Target, an archaeal S-adenosylmethionine decarboxylase: MYFQTVILYCQVNEIPTPQEAESLLLQISERLSLIAIAPPEVFIYPHPERAYLIILPIGQSHLSFETWPETRTIRILIDSCKEIDVSILKEEIVKYFSTQTLKIEEMVTRWP

Starting binder, a nanobody: EVQLVESGGGLVQAGGSLRLSCVASGIIISRNIMAWYRQPPGNERDWVATIQGDDFLLADSVKGRFTVSRDNAKNTLYLQMNSLEPEDTATYYCWDITNRIWGQGTLVTVSS

Computed backbone of the complex, before any changes:
Amino acid sequence: MYFQTVILYCQVNEIPTPQEAESLLLQISERLSLIAIAPPEVFIYPHPERAYLIILPIGQSHLSFETWPETRTIRILIDSCKEIDVSILKEEIVKYFSTQTLKIEEMVTRWP
Amino acid sequence: EVQLVESGGGLVQAGGSLRLSCVASGIIISRNIMAWYRQPPGNERDWVATIQGDDFLLADSVKGRFTVSRDNAKNTLYLQMNSLEPEDTATYYCWDITNRIWGQGTLVTVSS
């Protein structure tokens, strides 16, 4: 069985609102042909900076969006049983944030 | 004012067919991620199908029997249900995932 995890770290000038991040996640899922099965859910961490987590369930997998306001960092995680075109993810993030500071880590495994 | 109104439910014998409709007003369904959920009696709502752009996904339990589609001119989402089984008995809900809006539901009862 095929499994792929992609993690993108990005430093941004301004952390998006949860509403903006929800819209971005839905846009990313559409571009990657990852079909949403429920709306994104937002969880605000009990922290003065009001960092948040958004989880978007897709068919048999999920996406998440996390923020670290103190370092202006976002992290996007995509877990998928289908191959993900990482170049599309990068394109969306670079365009949205106009950023040059990002890192992508990718793990592919087959089980069993 | 946004409304989703389901129709087409009813009593049907096992092996039969029904087509459910969800008429939308106040939104344009072709621009949104639209889904069908169902709630069997005494159970939680289960995801059935999503249509997202030109893509769709069906739950494994209904693959080969159900089809999701939409008619953009009528602003209407459809669920075609064939080869119905008693386990398909449920209230079926139309859901606009993008706007987080549910319809009122339509009851489908499949008798053996």

The site is a largely hydrophobic target loop, Leu34 to Pro40, beside a helix bearing Glu22, Leu26, Ser29 and Glu30. The binder's CDR2 lies against target Ile35, its CDR3 covers Ile37 to Pro40, and framework residues Tyr37 and Trp47 meet target Ile37. Numbering is sequential along each chain, not by antibody convention. All structures and binding outcomes are computer predictions, not measurements. The starting binder is the initial lead, and each mutant is built on and compared with the current lead.

With valine in place of Ile97 and serine in place of Arg100, the binder's predicted grip is looser. In the starting CDR3, Ile97 rests on target Ile37, Ala38 and Pro39, while Arg100 forms a salt bridge with Glu22 and hydrogen-bonds to the Pro40 backbone. The mutant has no reliable pose. Less hydrophobic bulk and the missing charge could each contribute.

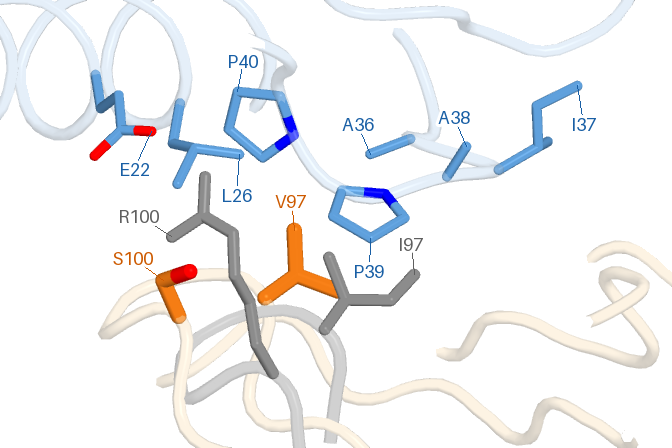
Valine in place of Ile97 and serine in place of Arg100 near target Glu22 and Ala36 to Pro40, with old side chains gray, new ones orange and target residues blue. Dashes in these pictures mark polar contacts in a single prediction; the text goes by what most predictions agree on, which may be fewer bonds.

Threonine in place of Ile33 and tyrosine in place of Gly53 loosen the modelled grip. Ile33, in CDR1, packs against target Ala36, and Gly53, in CDR2, grazes Glu30. The mutant cannot be placed with confidence, so crowding by the tyrosine or poorer packing by the threonine remains conjecture.

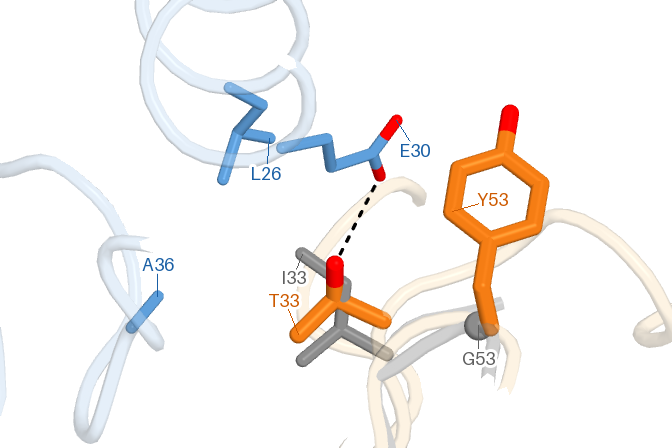
Threonine in place of Ile33 and tyrosine in place of Gly53, with target Leu26, Glu30 and Ala36.

With phenylalanine alone in place of Ile97, the binder is predicted to bind less well. No dependable pose emerges. The ring may be hard to accommodate over target Ile37 to Pro39 in this CDR3, where the binder's bulky Trp95 also lies against Ala38 and Pro39.

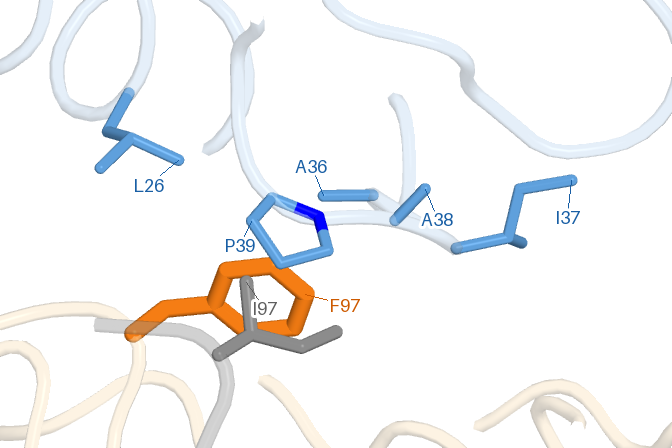
Phenylalanine in place of Ile97, with target Leu26 and Ala36 to Pro39.

Tyrosine in place of Ile97 seems to disfavor complex formation in the model. The pose is again uncertain, consistent with an aromatic ring fitting poorly in these surroundings. The starting binder remains the current lead.

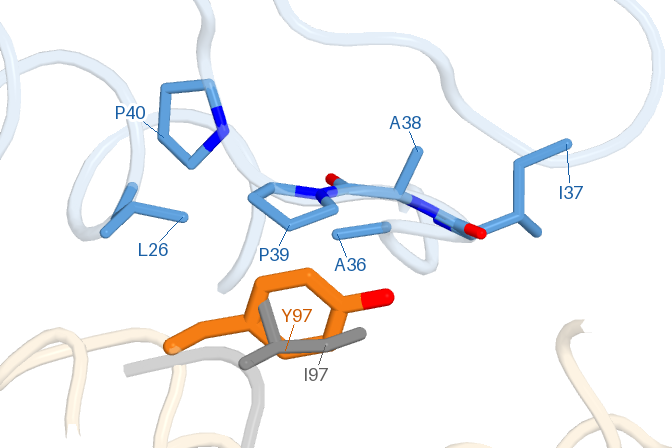
Tyrosine in place of Ile97, with target Leu26 and Ala36 to Pro40.

With serine in place of Thr50 and lysine in place of Arg100, the predicted grip is tighter. Ser50, in CDR2, keeps the hydrogen bond to the target's Ala36 backbone but gives up packing on Ile35. Lys100 preserves the Glu22 salt bridge and Pro39 contact while releasing Pro40. Elsewhere, binder Ile97 reaches Ala36, and binder Gln52 loses its packing on Ile35 and its backbone bonds to Leu34 and Ala36. These changes, mostly losses, do not explain the gain. This mutant becomes the current lead.

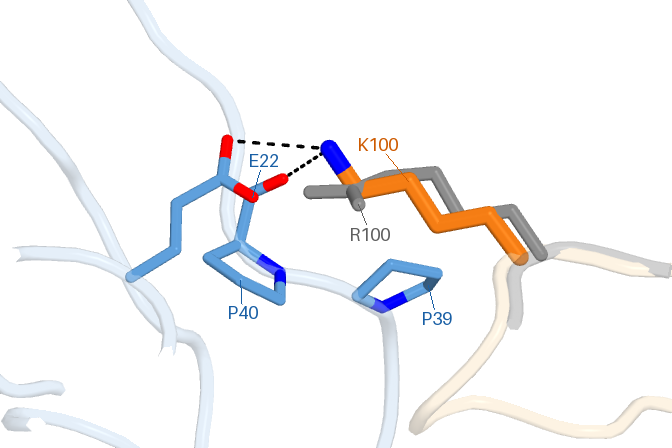
Lysine in place of Arg100, with target Glu22, Pro39 and Pro40.

Valine in place of Trp95 and phenylalanine in place of Ile97 tighten the computed grip. Val95 makes no lasting target contact, while Phe97 covers Ala36 to Pro39. Binder Ile33 shifts from Ala36 to Leu26, and Gln52 regains its bond to the Ala36 backbone. Because phenylalanine fared worse beside Trp95, the smaller valine may make room for the ring, although positions 50 and 100 have also changed since then. Both substitutions are carried forward.

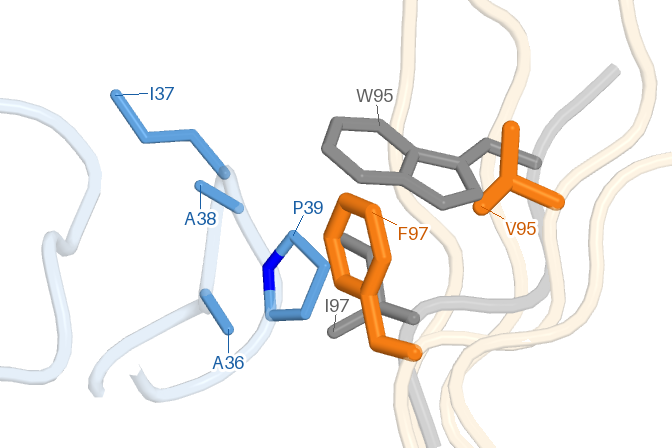
Valine in place of Trp95 and phenylalanine in place of Ile97, with target Ala36 to Pro39.

With glycine in place of Asp55, the binder is expected to bind about as well as before. This CDR2 position loses most of its contact with target Ile35, but binder Gln52 moves from Glu30 onto Ile35, and Ile33 regains Ala36. The aspartate appears dispensable, plausibly because its charge offers little to a hydrophobic partner. The current lead is unchanged.

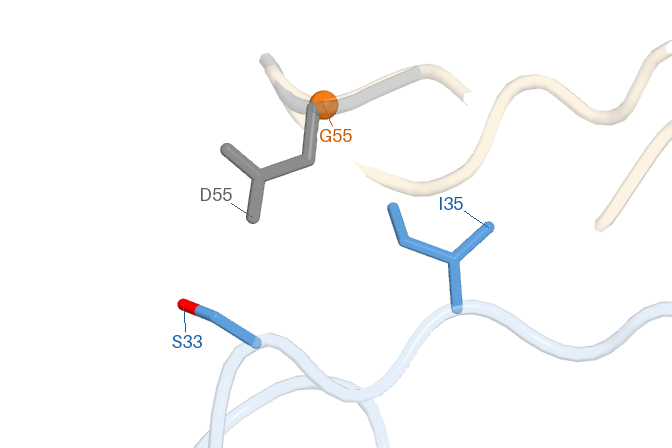
Glycine in place of Asp55, with target Ser33 and Ile35.

Glycine in place of Asp55 together with methionine in place of Phe97 is predicted to disfavor the complex. Met97 touches the same target stretch, Ala36 to Pro39, and Gly55 again only brushes Ile35. Since the glycine alone is neutral, methionine is the likely cause; a flexible chain may cover this surface less effectively than a rigid ring.

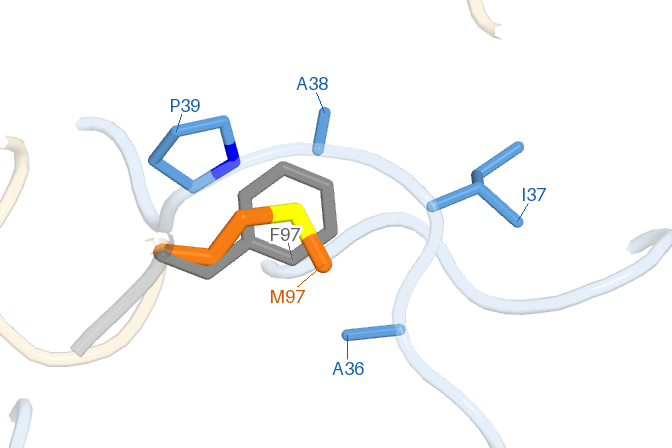
Methionine in place of Phe97, with target Ala36 to Pro39.

With tyrosine in place of Leu57 and leucine in place of Phe97, the modelled grip is far looser. Both substitutions alter hydrophobic contacts, Leu57 in CDR2 with target Ile35 and Phe97 with Ala36 to Pro39. No trustworthy pose results, and their effects cannot be separated.

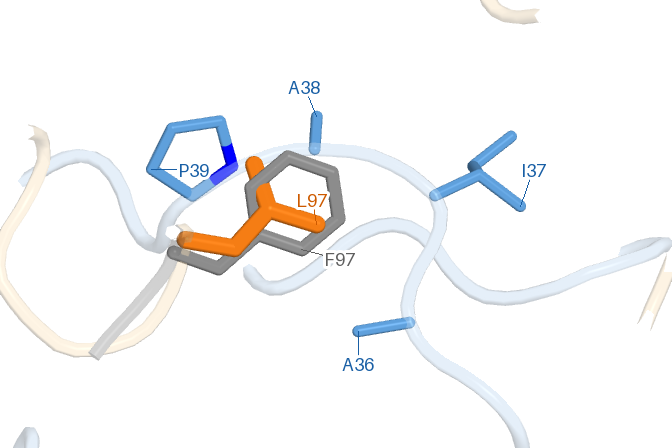
Leucine in place of Phe97, overlaid on the earlier design's pose, with target Ala36 to Pro39.

Tyrosine in place of Phe56 and histidine in place of Phe97 sharply loosen the predicted grip, and the binder's position is unresolved. Phe56, in CDR2, makes only glancing contact with target Ile35. Suspicion therefore falls more on the smaller, polar histidine over the nonpolar loop, though it is not tested alone.

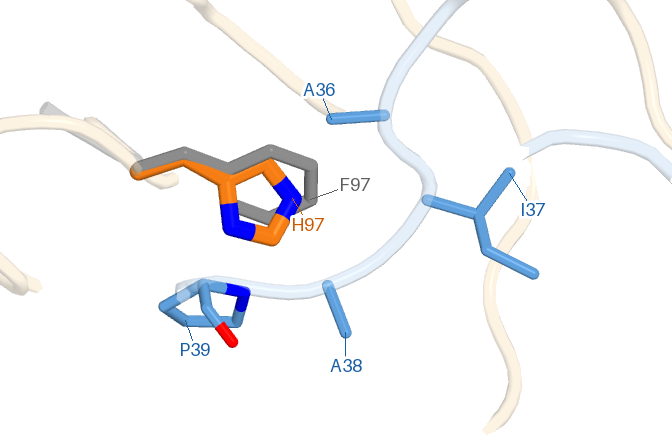
Histidine in place of Phe97, overlaid on the earlier design's pose, with target Ala36 to Pro39.

With asparagine in place of Thr98, the binder is expected to bind better. Thr98, in CDR3, scarcely reaches Leu26 on the target helix, whereas Asn98 packs against it. No new hydrogen bond to the target appears, so the benefit may come from the reach and shape of the side chain. The substitution joins the current lead.

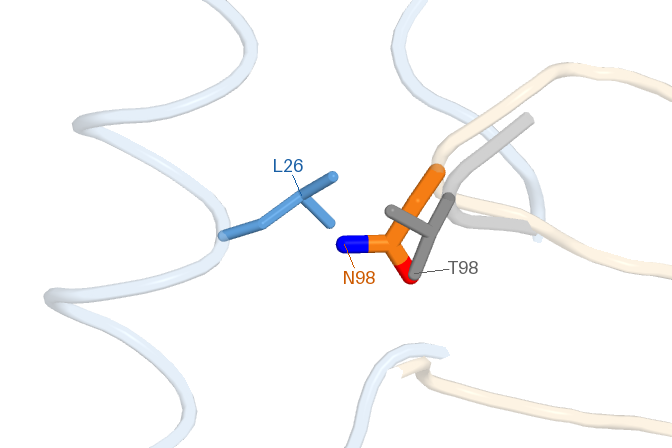
Asparagine in place of Thr98, with target Leu26.

Histidine in place of Gln52 and asparagine in place of Lys100 strongly disfavor complex formation in the model. In the current lead, Gln52 hydrogen-bonds to the target backbone at Leu34 and Ala36, and Lys100 pairs with Glu22 and bonds to the Pro40 backbone. His52 retains only packing on Glu30, and Asn100 merely rests on Pro39. Losing either polar anchor could account for the decline.

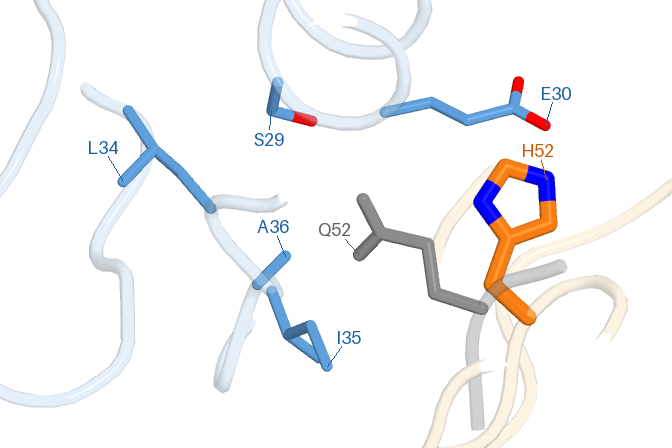
Histidine in place of Gln52, with target Ser29, Glu30 and Leu34 to Ala36.

With alanine in place of Ile33 and glycine in place of Asp55, the computed grip is tighter. Ala33 leaves target Ala36 and only skims Leu26, while Gly55 largely withdraws from Ile35. Binder Gln52 trades its bond to the Leu34 backbone for bonds to Ser29 and the Leu26 backbone, and packs on Ile35. Glycine alone was neutral in an earlier lead, which suggests that the alanine helps, perhaps by letting Gln52 approach the helix. Both substitutions are kept.

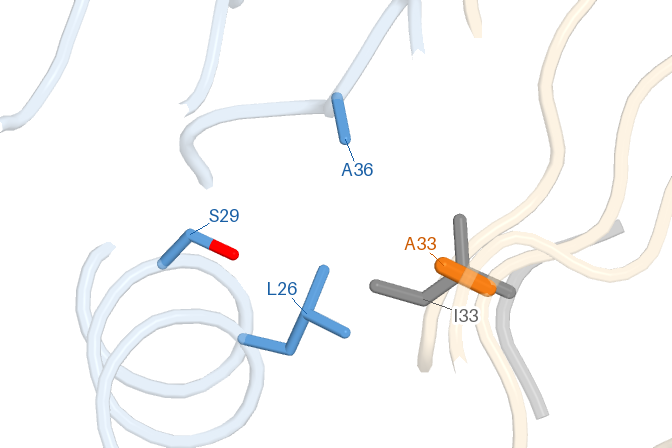
Alanine in place of Ile33, with target Leu26, Ser29 and Ala36.

Tyrosine in place of Phe97 and aspartate in place of Asn98 greatly loosen the predicted grip. Tyr97 keeps the ring's packing and adds hydrogen bonds to the target backbone at Ile37 and Ala38. Asp98 still touches Leu26, and binder Arg31 gains a salt bridge with Glu30, but Lys100 loses its hold on Pro40. The added contacts may not repay the cost of burying a hydroxyl, or of placing a negative charge on a helix that carries Glu22 and Glu30.

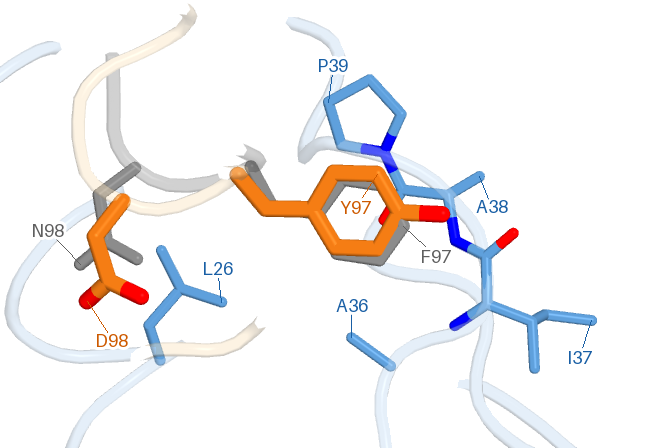
Tyrosine in place of Phe97 and aspartate in place of Asn98, with target Leu26 and Ala36 to Pro39.

With threonine in place of Ser50 and leucine in place of Phe56, predicted binding is about the same. Thr50 maintains the bond to the target's Ala36 backbone and adds packing on Ile35 and Ala36. Leu56, like the phenylalanine, hardly meets Ile35. The extra packing brings no evident net benefit, and the current lead stands.

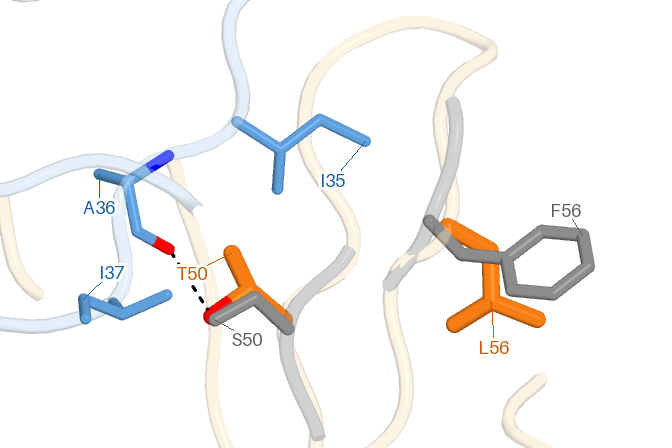
Threonine in place of Ser50 and leucine in place of Phe56, with target Ile35 to Ile37.

Threonine in place of Ser50 combined with leucine in place of Gln52 is computed to strongly disfavor the complex. Thr50 makes the same contacts as in the preceding mutant, which points to the leucine. Lacking an amide, Leu52 forfeits the hydrogen bonds to target Ser29 and the backbone of Leu26 and Ala36. It also leaves Ile35 and touches only Glu30.

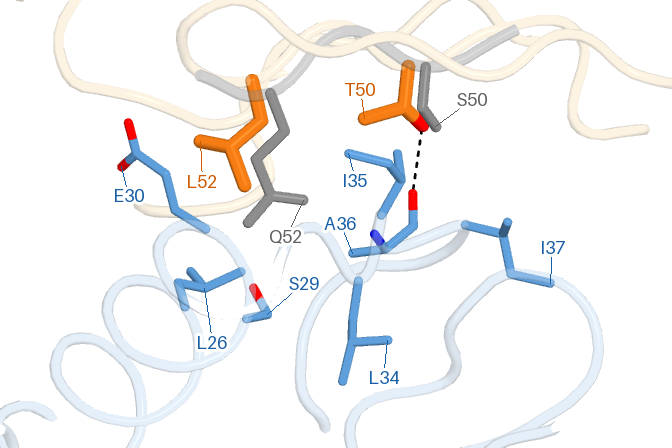
Threonine in place of Ser50 and leucine in place of Gln52, with target Leu26, Ser29, Glu30 and Leu34 to Ile37.

With isoleucine in place of Ser50 and aspartate in place of Gly53, the modelled grip is much looser, and no credible pose is found. Isoleucine lacks the hydroxyl with which serine and threonine bond to the target's Ala36 backbone, and aspartate would put a negative charge near Glu30. Either could be responsible.

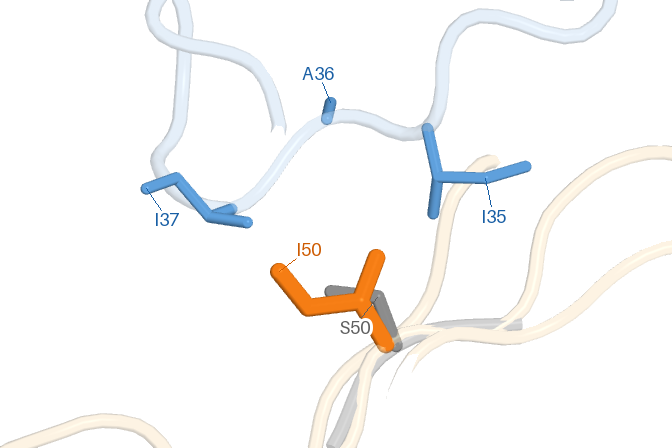
Isoleucine in place of Ser50, overlaid on the earlier design's pose, with target Ile35 to Ile37.

The best design carries Ala33, Ser50, Gly55, Val95, Phe97, Asn98 and Lys100. It has a confidently modelled interface and is predicted to bind far better than the starting binder.

Final binder: EVQLVESGGGLVQAGGSLRLSCVASGIIISRNAMAWYRQPPGNERDWVASIQGDGFLLADSVKGRFTVSRDNAKNTLYLQMNSLEPEDTATYYCVDFNNKIWGQGTLVTVSS

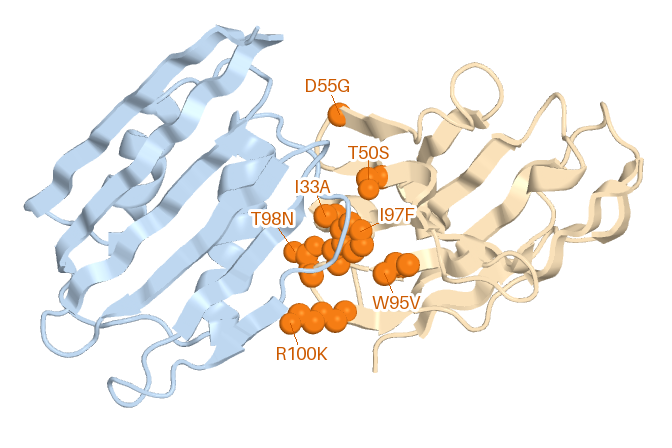
The final complex, with the target pale blue, the binder pale orange and side chains that differ from the start as orange spheres.

The predictions favor a binder that covers the target loop's nonpolar side chains while hydrogen-bonding to its backbone. Phenylalanine at binder position 97 suits Ala36 to Pro39 when accompanied by the small Val95. Leu57 covers target Ile35, and framework Trp47 and Tyr37 engage the side chain and backbone of target Ile37. The favored polar anchors are a small hydroxyl side chain at 50 for the Ala36 backbone, glutamine at 52 to link loop and helix, and a positive charge at 100 for Glu22. Asparagine at 98 suits Leu26, alanine appears to suit 33, and position 55 needs no side chain.

The predictions argue against a ring at 97 alongside Trp95, and against exchanging Phe97 for aliphatic or more polar residues. They also discourage removing the polar anchors, enlarging Gly53 or bringing acidic groups near the helix, although most of these warnings rest on paired substitutions. Additional contacts alone do not ensure better predicted binding.